User: The target is a DUF1858 domain-containing protein from Katanobacteria, or possibly one domain of it.

Target sequence: MTDTVVKAKVGDWEVVLSGLDDEIPIVHLKEWPFFITLPVDFLKKHHCNPEKMAEFGWTVRKICRLTTPQINGLCDWIREQLLTKADSQGDQESL

Starting minibinder: SEEERRMERDSRIFIRIIKFQIRFIKEKARESEAAREKAKEILREKRREVENQIRKLLKHSDDERLRRRLIDLYDEIERTLKELN

Computed backbone of the complex, before any changes:
Amino acid sequence: MTDTVVKAKVGDWEVVLSGLDDEIPIVHLKEWPFFITLPVDFLKKHHCNPEKMAEFGWTVRKICRLTTPQINGLCDWIREQLLTKADSQGDQESL
Amino acid sequence: SEEERRMERDSRIFIRIIKFQIRFIKEKARESEAAREKAKEILREKRREVENQIRKLLKHSDDERLRRRLIDLYDEIERTLKELN
């Protein structure tokens, strides 16, 4: 059984989001030879923890040197993928 | 205990992270000789991280199955290093 992954690009960083069906997904940002992999623990089903989201964003800003709009876009993209996936699995009639 | 549960959860996430990183490193290692040499350097660092995680788990948990999974991960890195030589 293959894991579903979703890919994007933020600045020069390739982004891979995996474990969409897991309790805690992971996001991998890579620009060889540099990369970082982080758990996505700021979104639990349909509930976003803004403090954890801010901590995630700060970590990415510091390590990947992305701008605030880029970090906001990354977090929004992650949220959209996880919430869309959850809605598809739980209810095909969601908003 | 709370600390034991946290350590076990952290170790399971750690295994998923390292496995994903190994796959990425192996893909990059095939692109050039320079990338292969850098990949070996990074894998040696990951091997140390796994060893450290095994030590942490041993201090806080009796979960022998999870410990085996971390040891298997260490062995996977060792095999990958041999393949890149």

Expert: All structures and binding effects here are computed rather than measured.

User: Can the R9→A/I13→M/R16→M mutant out-bind the starting design, our baseline?

Expert: No, it is predicted to fall far short, with no reliable bound structure. In the baseline, on the binder's first helix, R9 grazes target I24 and I13 packs against it. Binder R16 rests on target D22 and I26, forms a salt bridge with D22 and hydrogen-bonds to the I24 backbone. Methionine can make neither polar link, which may matter, though the mutations aren't tested separately.

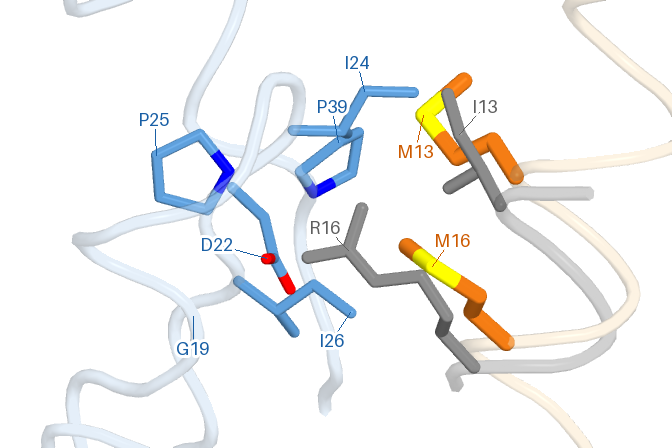
R16→M and I13→M near target D22, I24 and I26, with old side chains gray, new ones orange and target residues blue. These views use one predicted model apiece and draw its polar contacts as dashes; a bond that most other predictions lack is treated as absent in the text.

User: Any binding penalty from I25→M/A35→W?

Expert: Yes, a large predicted penalty, and the complex becomes uncertain. Binder I25, on the first helix, lies against target F35, while binder A35, on the second, just brushes target W32. Tryptophan may crowd that spot, or flexible methionine may support F35 less well than isoleucine does.

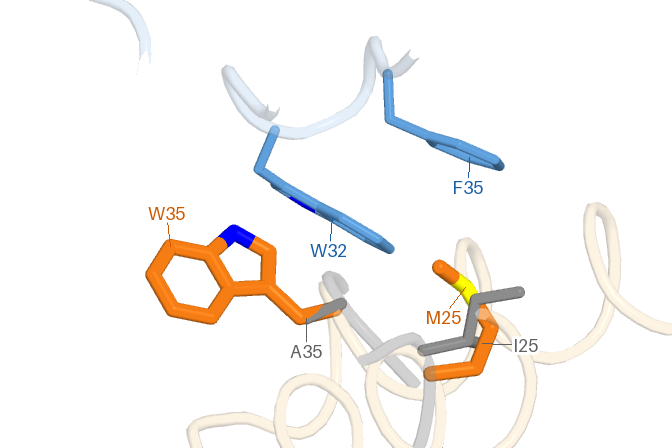
I25→M and A35→W beside target W32 and F35.

User: I42→H: good idea or bad idea for binding?

Expert: Good idea, predicted affinity rises. On the binder's second helix, I42 packs against target W32 and F35. Histidine keeps those contacts and adds a hydrogen bond to the backbone of target P33. The gain probably comes from a ring that can both lie against aromatics and donate a hydrogen bond. H42 joins the baseline.

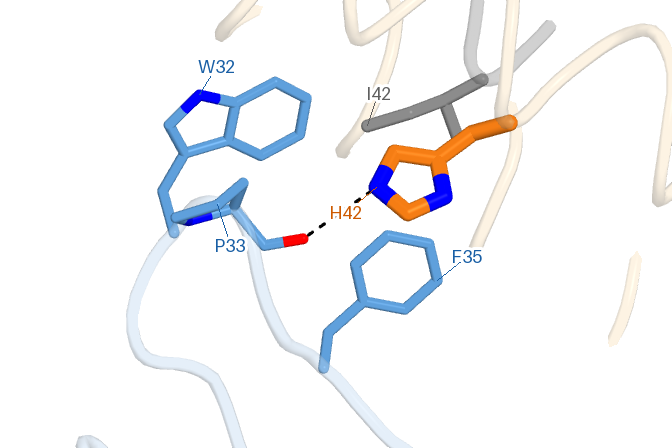
I42→H among target W32, P33 and F35.

User: Can K28→Y/K38→S beat that new baseline?

Expert: No, it does far worse in the prediction and finds no dependable placement. Binder K28 and K38 reach target W32 from the first and second helices, and K38 also touches target P33. Lysine's long carbon chain suits such ring surfaces. Serine may be too short or tyrosine too bulky.

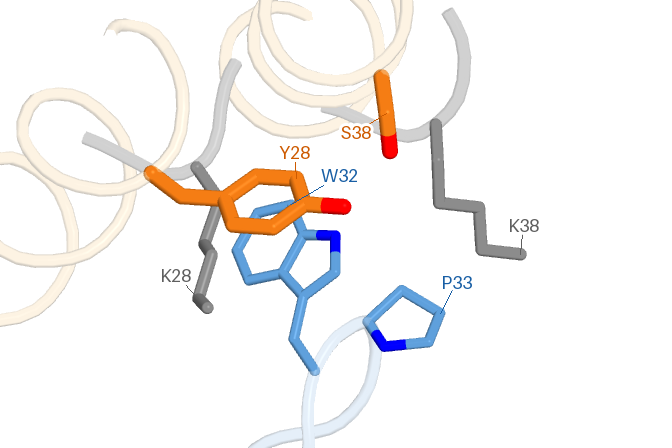
K28→Y and K38→S around target W32 and P33.

User: Does I25→R carry a binding penalty?

Expert: Yes, a heavy one is predicted, with no convincing docked arrangement. Binder I25 gives target F35 a compact, nonpolar partner. Arginine brings a long, charged side chain to that contact, so the position likely needs to stay hydrophobic.

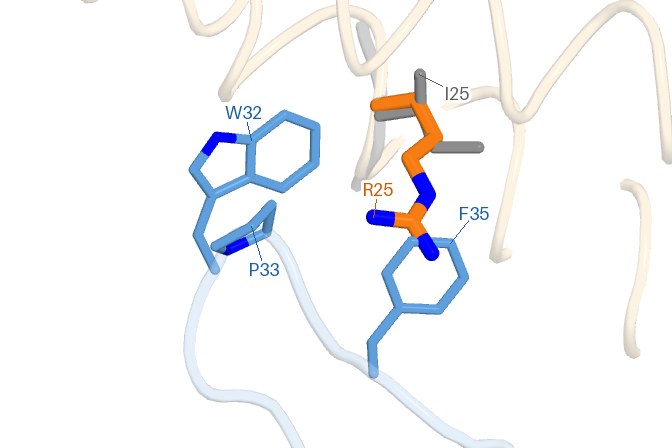
I25→R overlaid on the baseline's pose, near target W32, P33 and F35.

User: Is F24→G/K28→W/H42→N a good or bad idea?

Expert: Bad idea; computed binding drops sharply and the binder's position is unresolved. Binder F24, on the first helix, packs against target K30, W32 and F35, and binder K28 and H42 also meet W32. Glycine removes F24's ring and tends to loosen helices, tryptophan adds bulk, and asparagine offers less surface than histidine. Any of these could contribute.

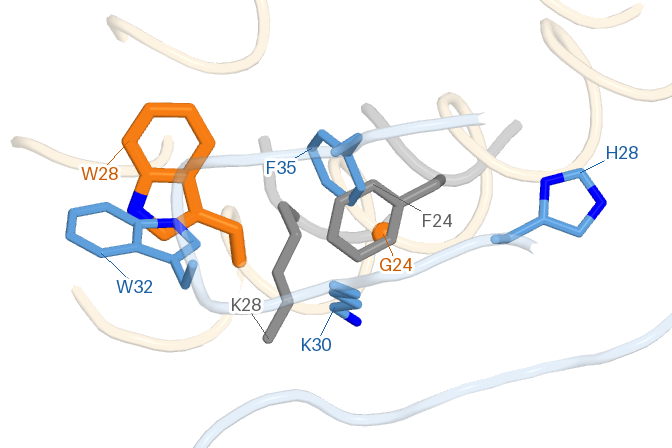
F24→G and K28→W near target H28, K30, W32 and F35.

User: Can I13→L/F20→L/F24→P bind better than the baseline?

Expert: No, it is expected to bind far worse, and no trustworthy complex emerges. In the baseline, binder I13 touches target I24, and binder F20 sits on the strand residues V16 and H28 of the target. The mutant gives up the rings of both F20 and F24, and proline probably disrupts the first helix as well.

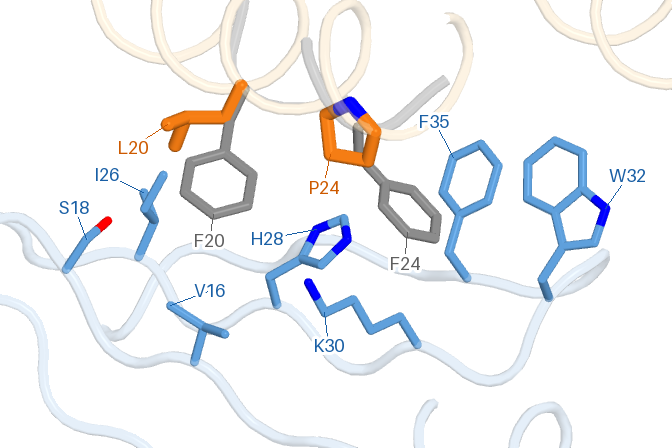
F24→P and F20→L overlaid on the baseline's pose, near target V16, H28, W32 and F35.

User: Any penalty from F24→L alone?

Expert: Yes, a large one in the model, which no longer places the binder with confidence. Leucine is hydrophobic and comfortable in a helix, so those properties aren't enough. Binder F24's broad, flat ring seems necessary to span target K30, W32 and F35.

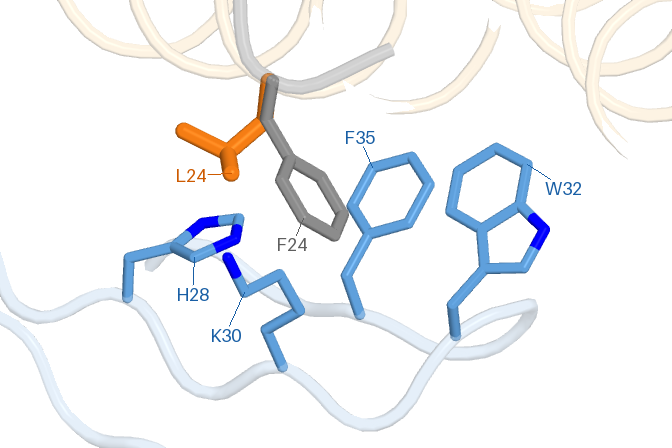
F24→L facing target H28, K30, W32 and F35.

User: What about R16→E/F20→W/I25→P, good or bad for binding?

Expert: Bad; predicted binding falls steeply, without a settled binding mode. Glutamate replaces binder R16's salt bridge partner for target D22 with a like charge. Tryptophan enlarges binder F20 over target V16 and H28, and proline may kink the helix where binder I25 meets target F35. Their separate costs are unknown.

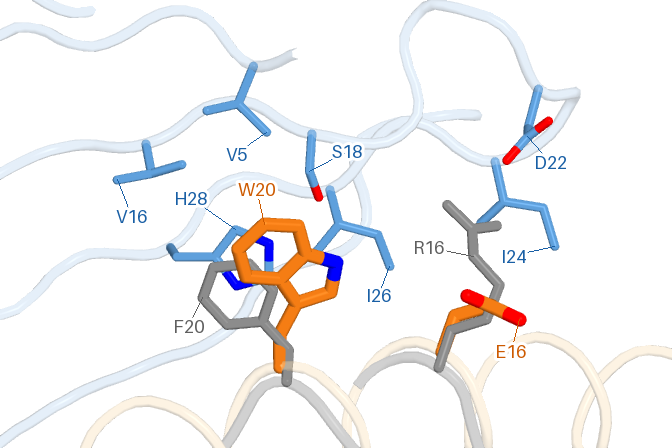
F20→W and R16→E near target V16, D22, I24 and H28.

User: Can the A39→I mutant out-bind the baseline?

Expert: No, it is predicted to trail badly, and its docking is unreliable. Binder A39, on the second helix, sits against target W32. Alanine's small methyl group probably leaves room for the tryptophan ring, whereas branched isoleucine would crowd it.

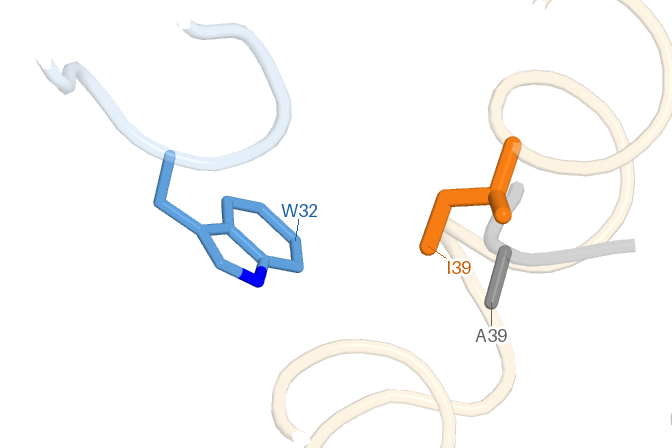
A39→I next to target W32.

User: Does binding pay a price for F20→L/F24→A/K38→I?

Expert: Yes, a steep predicted price, with no well-defined complex. Binder F20 loses the ring that covers target V16 and H28, and binder F24 shrinks to a methyl beside target K30, W32 and F35. Since F24→L alone is so costly, alanine there could account for this. That says little about isoleucine replacing binder K38 at target W32 and P33.

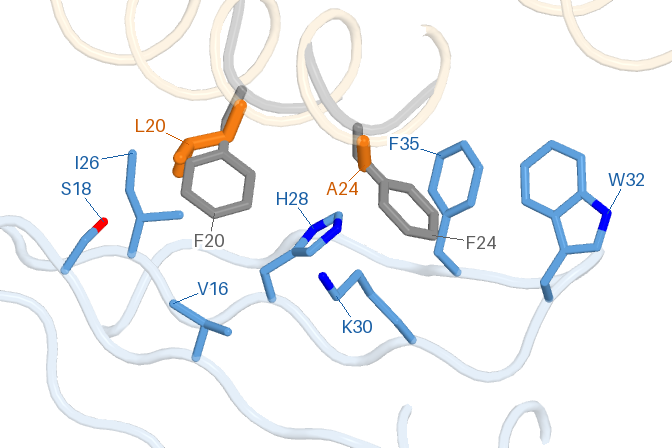
F24→A and F20→L opposite target V16, H28, W32 and F35.

User: Q21→R/A35→V/H42→F: good idea or bad?

Expert: Bad idea; modelled binding is much weaker and the arrangement uncertain. Binder Q21, on the first helix, packs on target F35 and T37 and hydrogen-bonds to T37, a fit that longer arginine may not reproduce. Phenylalanine cannot make binder H42's bond to the target P33 backbone, and valine adds branching where binder A35 meets target W32. No single cause stands out.

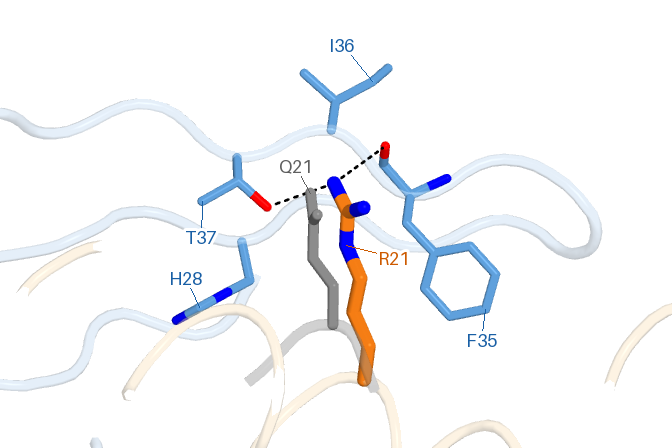
Q21→R near target H28, F35 and T37.

User: Can F24→L/I25→L outdo the baseline?

Expert: No, it falls far short in the prediction, although it does dock. Binder L24 touches target H28 and F35 but loses phenylalanine's contacts with K30 and W32. Binder L25 keeps target F35 and picks up W32. That extra contact apparently can't make up for the missing ring.

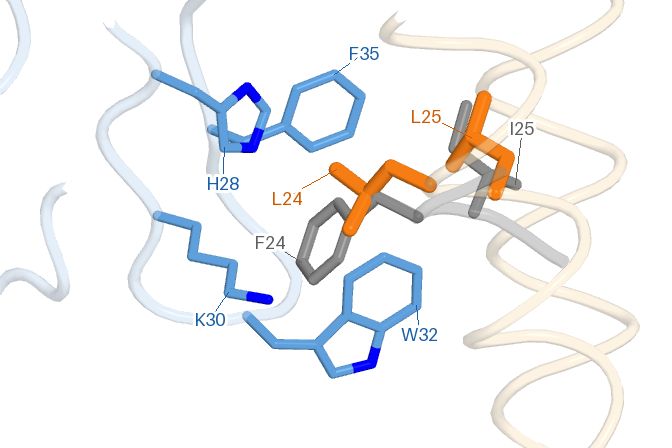
F24→L and I25→L against target H28, K30, W32 and F35.

User: Any binding penalty from I17→F?

Expert: Yes, a penalty is predicted. Binder I17, on the first helix, packs against target T37. Phenylalanine keeps that contact and spreads onto target I26, L38 and P39, but binder Q21 loses its packing on T37. The larger ring may disturb its neighbor's fit, so touching more of the target need not help.

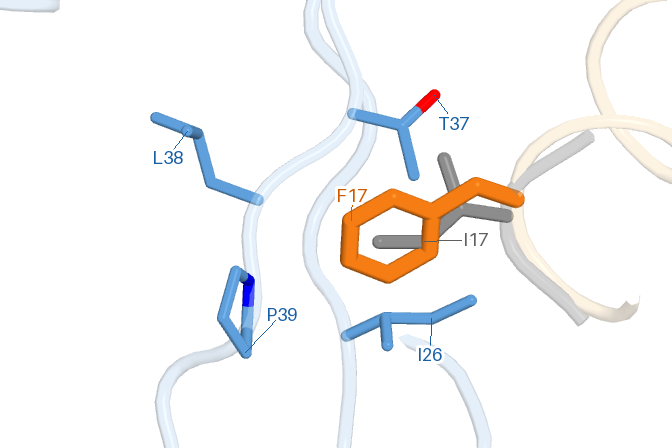
I17→F beside target I26, T37, L38 and P39.

User: Would F24→Q/A35→M/K38→Q be good or bad for binding?

Expert: Bad; expected affinity drops a long way. Binder Q24 hydrogen-bonds to target K30 and still touches K30 and F35, but leaves W32. Binder M35 keeps contact with target W32, while binder Q38 trades packing on W32 and P33 for a hydrogen bond to W32.

Elsewhere, binder R9 gains a salt bridge with target D41 and binder H42 packs on target P33. However, binder H42 and K46 come off target F35, and binder Q21 stops packing on target T37. The new polar links seem a poor exchange for the lost packing.

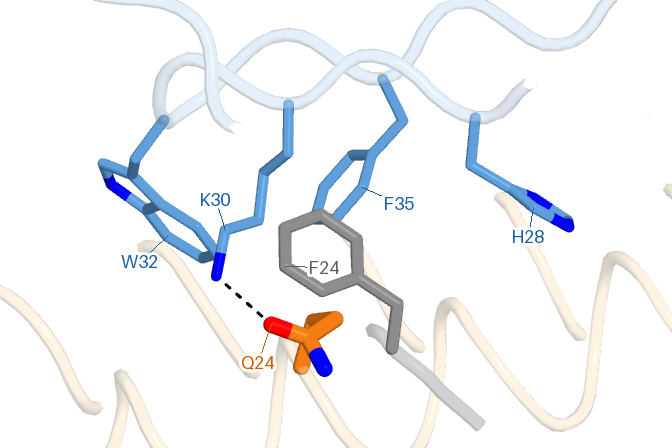
F24→Q near target H28, K30, W32 and F35.

User: Can the I13→V/R16→Q mutant out-bind the baseline?

Expert: Yes, it is predicted to. Binder V13 keeps isoleucine's contact with target I24 and also touches target P39. Binder Q16 gives up the salt bridge with target D22, but retains the hydrogen bond to the I24 backbone and packs against that loop residue. The salt bridge is thus dispensable here. The backbone bond may matter more, since the methionine and glutamate tried earlier cannot donate it. Neither mutation is isolated, and both enter the baseline.

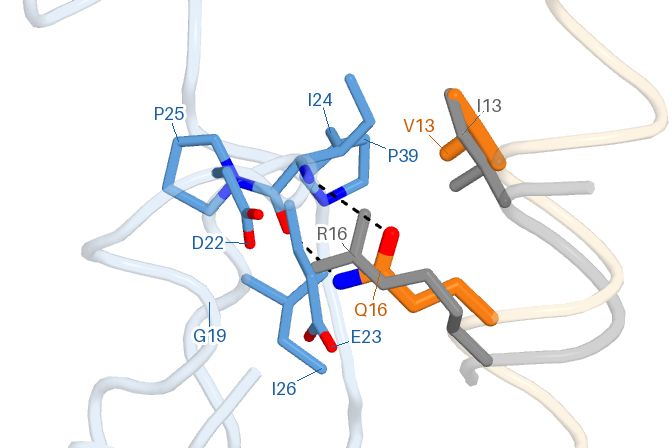
R16→Q and I13→V near target D22, I24, I26 and P39.

User: Is there a penalty for A35→N/K38→I/K82→R?

Expert: None; it's a predicted bonus. Binder N35 still packs on target W32 and adds a hydrogen bond to it. Binder I38 covers target W32 and P33 as lysine does, but without the charge. Position 82, on the binder's third helix, has no lasting target contact before or after. A better fit around W32 is plausible, though the credit belongs to the set, and all three are carried forward.

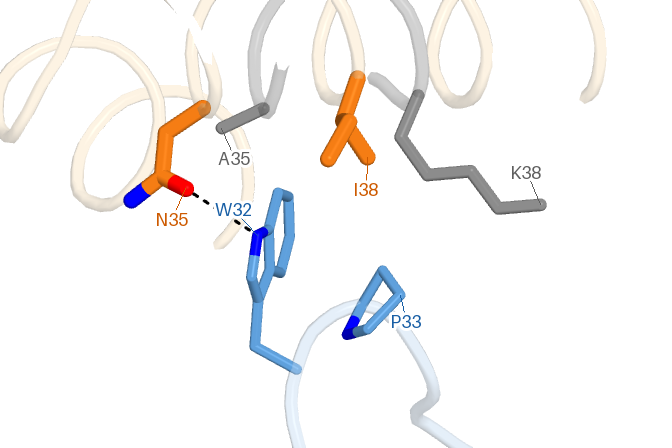
K38→I and A35→N beside target W32 and P33.

User: I17→M/T80→L: good idea or bad idea?

Expert: Bad idea; computed binding drops greatly. Binder M17 keeps target T37 and adds I26, but binder Q16 loses its hydrogen bond to the target I24 backbone, and binder F24 loses a contact it has in this baseline with target H28. As with phenylalanine, a longer side chain at 17 may unsettle its neighbors. Binder position 80, on the third helix, stays clear of the target, though an indirect effect remains possible.

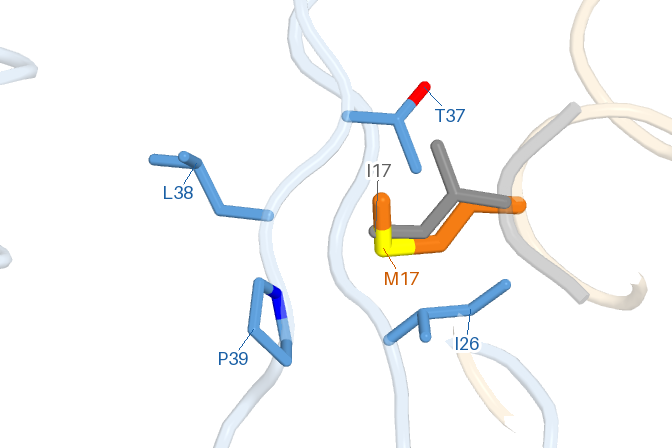
I17→M near target I26, T37, L38 and P39.

User: Can Q21→L/N35→Y/A39→I bind more tightly than the baseline?

Expert: No, it is predicted to be far weaker, with no credible bound arrangement. Leucine cannot make binder Q21's hydrogen bond to target T37, and tyrosine puts a big ring where binder N35 bonds to target W32. Binder A39 now only grazes W32, but isoleucine there is already very costly alone in an earlier baseline and might be enough to explain this.

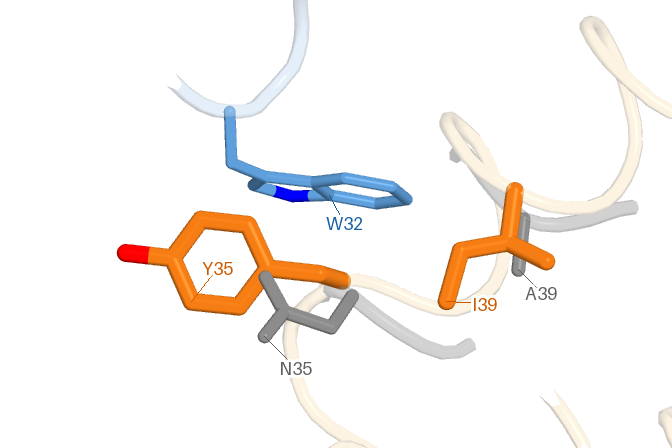
N35→Y and A39→I overlaid on the baseline's pose, beside target W32.

User: Which design is best overall?

Expert: The one carrying I13→V/R16→Q/A35→N/K38→I/I42→H/K82→R. It is predicted to bind far better than the start, with a confidently modelled interface.

Its sequence: SEEERRMERDSRVFIQIIKFQIRFIKEKARESEANREIAKEHLREKRREVENQIRKLLKHSDDERLRRRLIDLYDEIERTLRELN

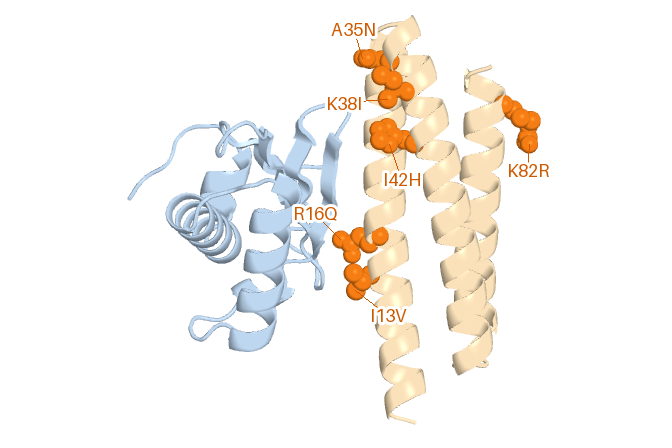
The whole final complex, with the target pale blue, the binder pale orange and side chains that differ from the start as orange spheres.

User: So what does this target want from a binder?

Expert: The predictions favor a first helix that lays aromatic rings across the target's strands. Binder F20 covers target V16, S18, I26 and H28, and binder F24 spans target H28, K30, W32 and F35. The case for F24 is firmer, because F20 changes only alongside other mutations. Compact hydrophobic residues flank them: binder V13 on target I24, I17 on target T37 and I25 on target F35.

Around the target's W32 loop and neighboring F35, they favor close packing from binder K28, I38, H42 and K46, with a small residue at binder position 39. Polar side chains appear most useful when they hydrogen-bond without sacrificing packing: binder Q16 to the target I24 backbone, Q21 to target T37, N35 to target W32 and H42 to the target P33 backbone.

On the binder, they argue against losing the ring at 24, placing arginine at 25, or enlarging 17 or 39. Prolines in the first helix and large rings at 28 or 35 also look unfavorable, though those appear only in combined mutants.